# Reading a nanobody's interface with HypA

The starting design is a 119-residue nanobody that rests all three of its binding loops, the CDRs, against the bacterial hydrogenase maturation factor HypA. Every structure and binding effect described here is a computational prediction, not a measurement.

HypA sequence: MHETALMTNLLAIVERAARDGGGGAVRVVHARIGEFAGVNVEALRFAFEALSPGTAAAGGRLECEIVPLRLRCRSCGADGPSSEFVLACGACGSTDMEIVGGREMEVDYILTDDEPPESGAGR

Starting nanobody: EVQLVESGGGVVQPGGSLRLSCAASGSISDIQLMAWYRQAPGKQRELVALIKLSGYIKSADSVKGRFTISRVNAKDTVYLQMNSLRPEDTALYYCYMLDVVGTDLYQYWGQGTLVTVSS

Numbering runs sequentially along each chain, without an antibody scheme. The nanobody's CDR1 and CDR2 meet HypA's loops around Phe36, Gly38 and Phe85. CDR3 lies against the target's strand residues Leu71, Met97 and Ile99. The binder's Asp30, Lys52 and Asp104 supply salt bridges.

Each trial mutates the current lead, the best design so far, and is compared with it.

## The CDR3 tip and the Phe36–Phe85 patch

Is predicted binding diminished in the p.Gly102Glu variant? No, it is about the same, and the mutation is not kept. This CDR3 position hydrogen-bonds to HypA's Arg103 through its backbone, which glutamate does too, without adding a salt bridge. The binder's Gln32 loses its hydrogen bond to the target's Phe36 backbone.

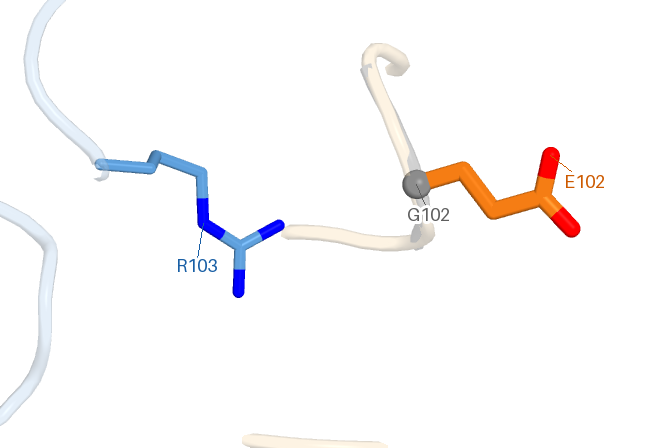
The p.Gly102Glu mutation near HypA's Arg103, with the old side chain gray, the new one orange and target residues blue. In every panel, a dashed line is a polar contact in that particular model; the text goes by what most predictions agree on, which may be fewer bonds.

If the current lead acquires p.Lys52Leu, which way does predicted binding move? Upward, and this variant becomes the lead. In CDR2, Lys52 forms salt bridges with HypA's Glu35 and Glu84 and touches Phe36. Leucine gives up the bridges but keeps the ring contact. Exposed salt bridges often yield little because the charges must shed water, so leucine may simply suit this aromatic neighbourhood better.

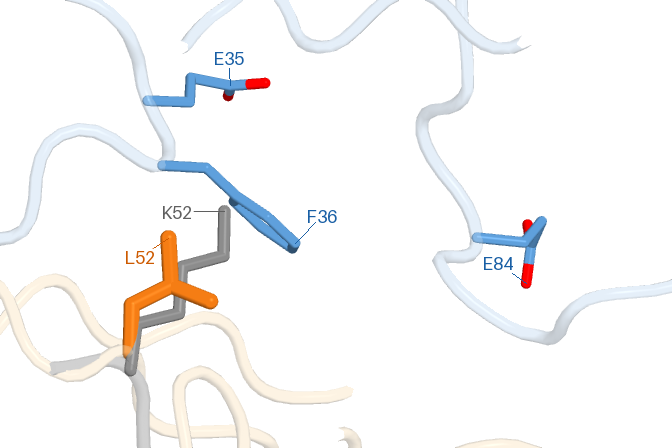
The p.Lys52Leu mutation with HypA's Glu35, Phe36 and Glu84.

Is a variant carrying p.Leu52Met and p.Leu98Tyr predicted to bind more tightly than the lead? No, far more weakly. Both leucines rest against HypA's Phe36, and Leu98, in CDR3, also reaches Leu87. The variant has no reliable pose. A bulky tyrosine could crowd this patch, but its effect cannot be separated from the methionine's.

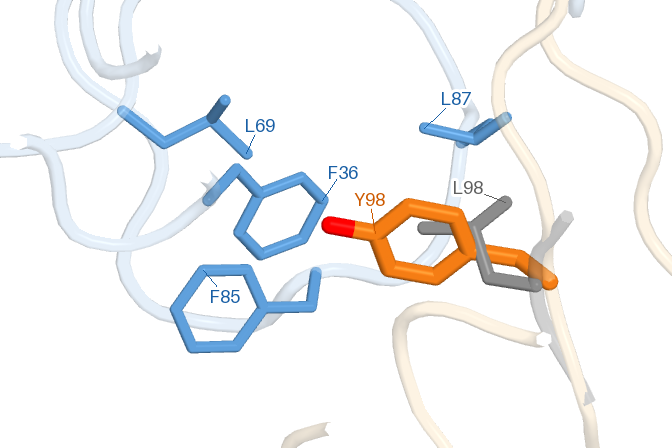
The p.Leu98Tyr mutation, laid onto the earlier design's pose, with HypA's Phe36, Leu69, Phe85 and Leu87.

Is modelled binding enhanced by p.Leu50Met with p.Leu52Val? No, it is greatly diminished. These CDR2 leucines cover HypA's Phe85 and Phe36, respectively, and without them the binder's placement becomes uncertain. Both replacements are hydrophobic, which suggests that shape matters too, though either could be responsible.

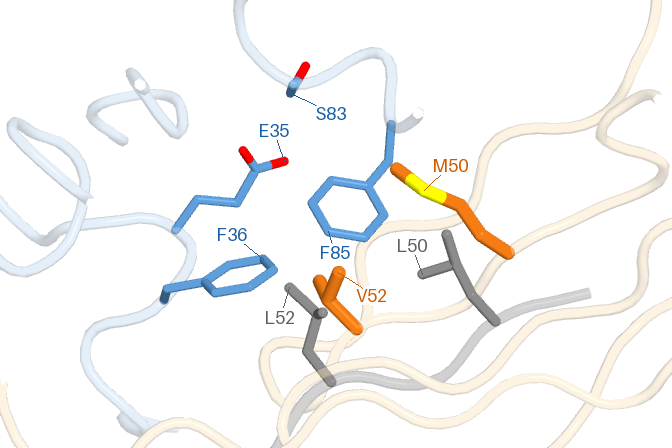
The p.Leu52Val and p.Leu50Met mutations with HypA's Glu35, Phe36 and Phe85.

## CDR2 and the Gly38–Asn40 loop

How does p.Ser54Ala affect the modelled bound state? It strongly destabilises it. Like serine, alanine nestles against HypA's Gly38 and Val39 and hydrogen-bonds to Asn40 through its backbone. The binder's Gln32 loses its bond to Phe36, but that also happens with p.Gly102Glu at no evident cost. The contacts do not explain so large a drop.

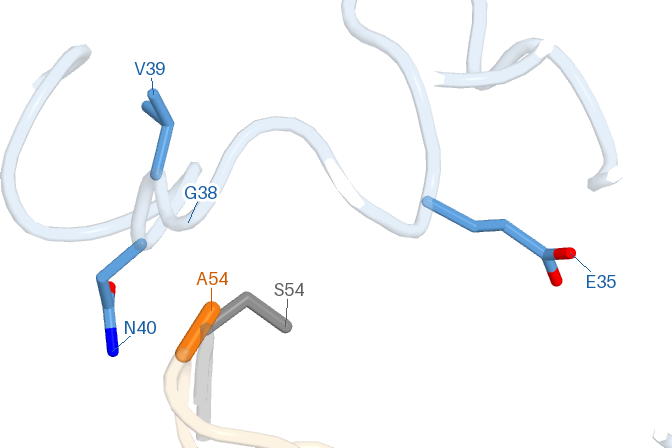
The p.Ser54Ala mutation with HypA's Gly38, Val39 and Asn40.

What's the likely effect of p.Ser54Leu? A large predicted loss in binding. Serine's close fit against the target's Gly38–Asn40 loop gives way to a complex with no dependable pose. Leucine may be too big, but alanine's result suggests that the serine hydroxyl also matters.

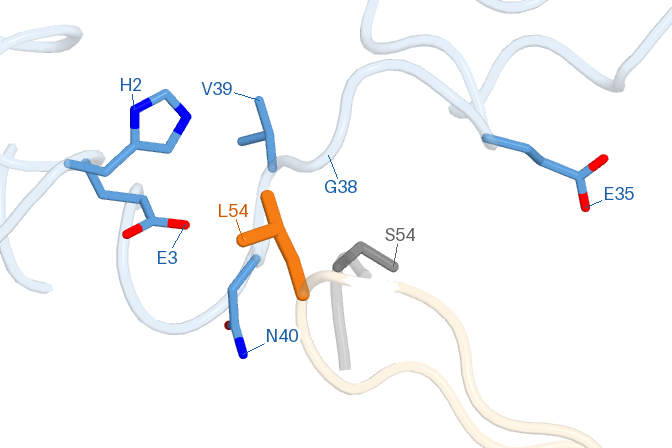
The p.Ser54Leu mutation, laid onto the earlier design's pose, with HypA's Glu35, Gly38, Val39 and Asn40.

## CDR3's hydrophobic seat and the neighbouring loops

Is predicted binding diminished by p.Gly55Leu with p.Leu105Phe? Yes, severely. Gly55 in CDR2 makes no consistent target contact, while Leu105 in CDR3 sits among HypA's Leu71, Leu87, Met97 and Ile99. No trustworthy pose emerges for the variant. Losing glycine's backbone freedom could be the cause, as could fitting a ring into leucine's place.

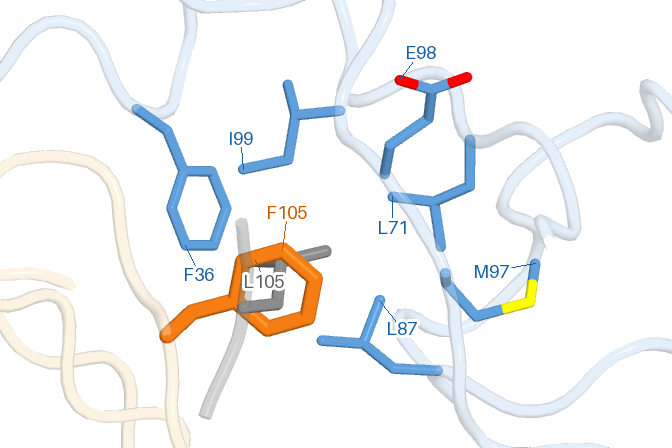
The p.Leu105Phe mutation with HypA's Leu71, Leu87, Met97 and Ile99.

If the lead takes on p.Leu105Tyr, where does predicted binding go? Downward. Tyrosine still touches HypA's Leu87 and Met97 and adds hydrogen bonds to the backbone of Thr95 and Met97, but it loses Leu71 and Ile99. The new polar contacts apparently fail to repay the lost packing.

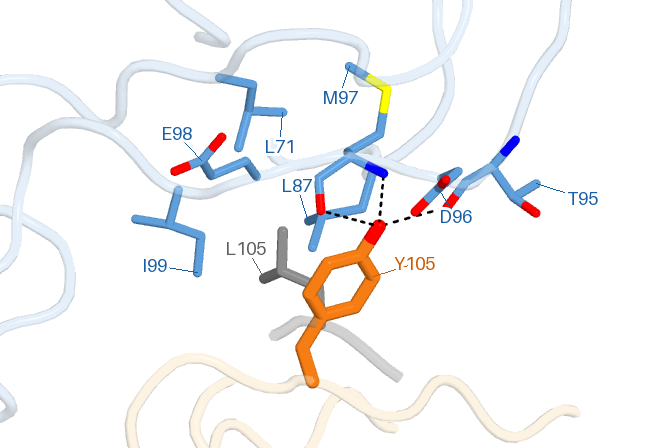
The p.Leu105Tyr mutation with HypA's Leu71, Leu87, Thr95, Met97 and Ile99.

Does a variant with p.Gln32Tyr and p.Ser54Pro bind more tightly in the model? No, much more weakly. Gln32 in CDR1 both touches HypA's Phe36 and bonds to its backbone, while Ser54 holds the Gly38–Asn40 loop. Neither replacement keeps a steady contact, although the binder's Tyr56 now meets Glu35. Proline lacks a backbone NH and restricts loop shape, but the blame could lie with either mutation.

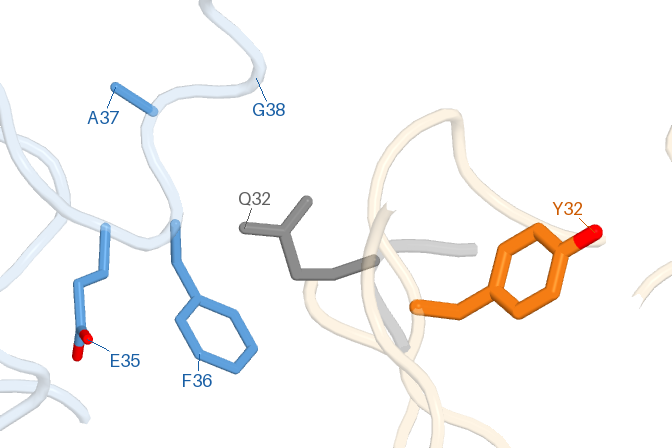
The p.Gln32Tyr mutation with HypA's Glu35, Phe36, Ala37 and Gly38.

Is predicted binding enhanced by p.Tyr96Pro? No, it is essentially unaltered, so the lead stays. At the base of CDR3, tyrosine's hydrogen bond to HypA's Phe85 backbone is exchanged for proline's packing against Leu87. The binder's Gln107 gains contact with Thr95, while its Leu105 slips off Leu87. These changes may roughly cancel.

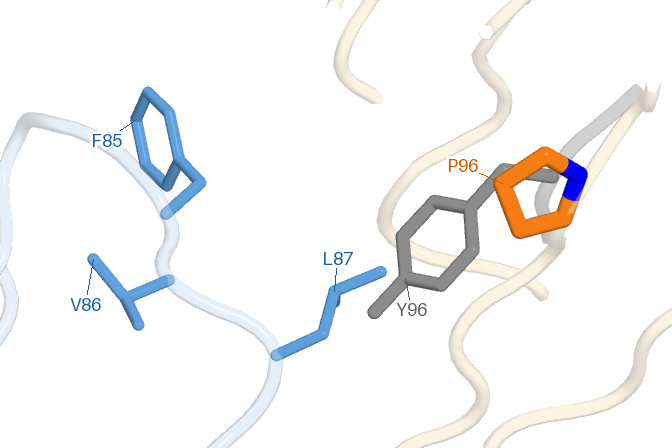
The p.Tyr96Pro mutation with HypA's Phe85, Val86 and Leu87.

What does p.Leu105Arg do to the computed bound state? It destabilises it badly, leaving no credible pose. Arginine brings a charge to the site where leucine meets HypA's Leu71, Leu87, Met97 and Ile99. Together with the tyrosine result, this suggests that the site prefers a compact, nonpolar side chain.

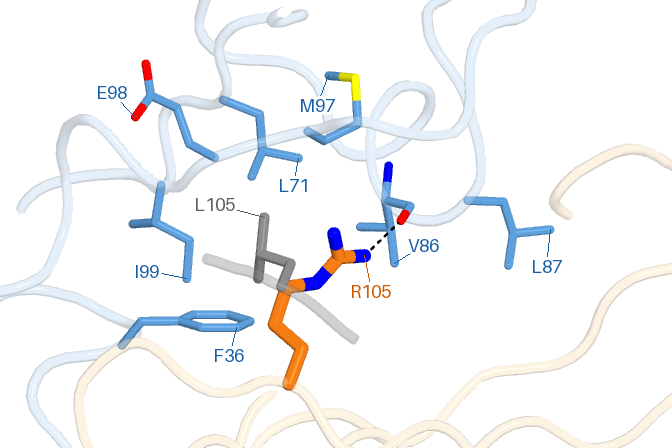
The p.Leu105Arg mutation with HypA's Leu71, Leu87, Met97 and Ile99.

## Around Leu87 and the Ile99 strand

What's the likely effect of p.Leu33Met with p.Leu98Val? A predicted gain in binding, and both mutations pass into the new lead. In CDR1, methionine keeps leucine's contact with HypA's Phe85 and extends to Leu87. The smaller Val98 keeps Leu87 but releases Phe36.

Elsewhere, the binder's Tyr56 gains packing against Phe85, Thr103 against Ile99, and Gln107 bonds to the Thr95 backbone. Lengthening one side chain while trimming another may let the surfaces settle together, but neither mutation can be credited alone.

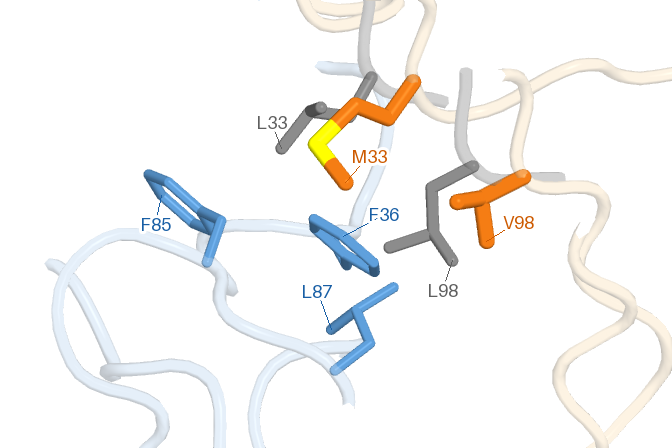
The p.Leu33Met and p.Leu98Val mutations with HypA's Phe36, Phe85 and Leu87.

Is modelled binding diminished in the p.Gln107Arg variant? No, it holds about level, and the lead keeps glutamine. Both residues at this CDR3 position touch HypA's Leu87 and hydrogen-bond to the backbone of Leu87 and Thr95, so they appear to do the same job. Arginine adds packing against Thr95, while the binder's Met33 loses Phe85.

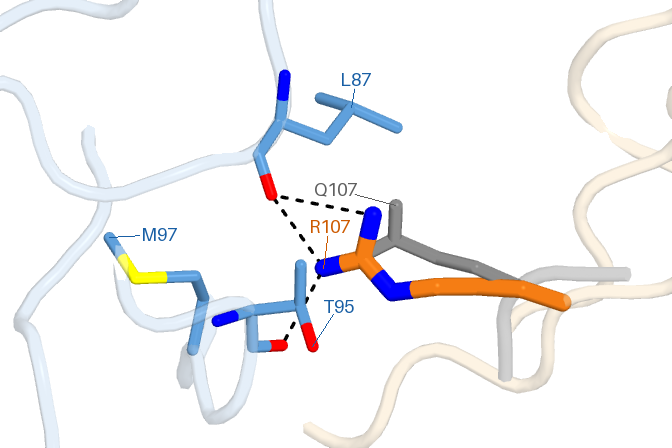
The p.Gln107Arg mutation with HypA's Leu87, Thr95 and Met97.

If the lead acquires p.Thr103Val, which way does predicted binding move? Hardly at all, and the mutation is left behind. Valine resembles threonine in shape and preserves both the packing against HypA's Ile99 and the hydrogen bond between their backbones. The hydroxyl seems dispensable at this CDR3 position.

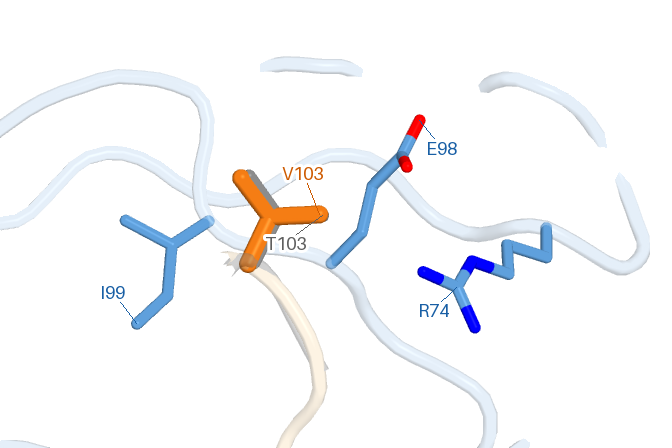
The p.Thr103Val mutation with HypA's Arg74, Glu98 and Ile99.

## Back at the Gly38–Asn40 loop

Is the variant with p.Leu53Phe and p.Ser54Ala expected to bind more tightly? No, more weakly. Phenylalanine touches HypA's Gly38 just as leucine does. Alanine keeps Val39 and the backbone bond to Asn40 but loses Gly38. The binder's Asp30 regains its starting salt bridge with Arg103, while Gln32 loses its bond to Phe36. The drop fits the earlier alanine trial, though phenylalanine's share is unknown.

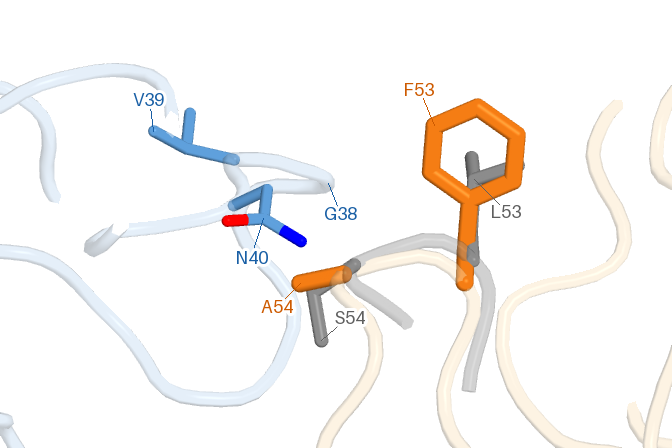
The p.Ser54Ala and p.Leu53Phe mutations with HypA's Gly38, Val39 and Asn40.

Is predicted binding enhanced by p.Ser54Met with p.Gln107Tyr? No, it is diminished. Methionine abandons serine's contacts with HypA's Gly38, Val39 and Asn40 for Glu35, Val41 and Ile66. Tyr107 retains glutamine's contacts and adds packing against Thr95.

The binder's Asp30 pairs with Arg103, Gln32 bonds to the Gly38 backbone, and Leu105 reaches Phe36, yet these additions bring no net benefit. Position 54 is the likelier culprit given its other trials, but this pair cannot prove it.

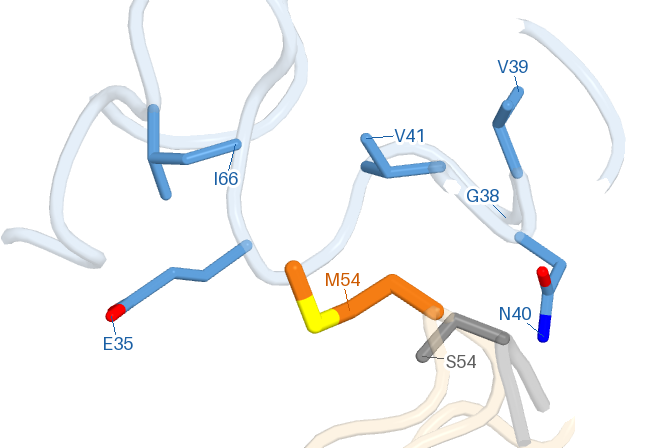
The p.Ser54Met mutation with HypA's Glu35, Gly38, Val39, Asn40, Val41 and Ile66.

## The whole interface

The best design carries p.Leu33Met, p.Lys52Leu and p.Leu98Val. It is predicted to bind far better than the starting nanobody, with a confidently modelled interface.

Final nanobody: EVQLVESGGGVVQPGGSLRLSCAASGSISDIQMMAWYRQAPGKQRELVALILLSGYIKSADSVKGRFTISRVNAKDTVYLQMNSLRPEDTALYYCYMVDVVGTDLYQYWGQGTLVTVSS

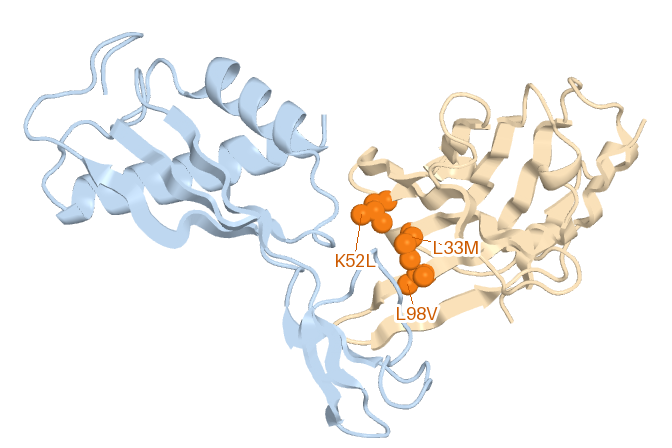
The final complex, with HypA pale blue, the nanobody pale orange and the side chains that differ from the start shown as orange spheres.

The predictions favor well-fitted hydrophobic side chains over HypA's Phe36, Phe85 and Leu87. That means leucine at binder positions 50 and 52, with Met33 and Val98 taken as a pair. They also favor the compact Leu105 against the target's Met97 and Ile99, and serine at 54 against the Gly38–Asn40 loop.

Around this core, the binder's Gln32 and Gln107 bond to the target backbone, while Lys58 and Asp104 pair with HypA's Glu84 and Arg74. Binder positions 102 and 103 hydrogen-bond through their own backbones and, like 96 and 107, tolerate the single substitutions tried.

The predictions argue against replacing Ser54, placing a polar ring or a positive charge at 105, or restoring lysine at 52 for the sake of its salt bridges.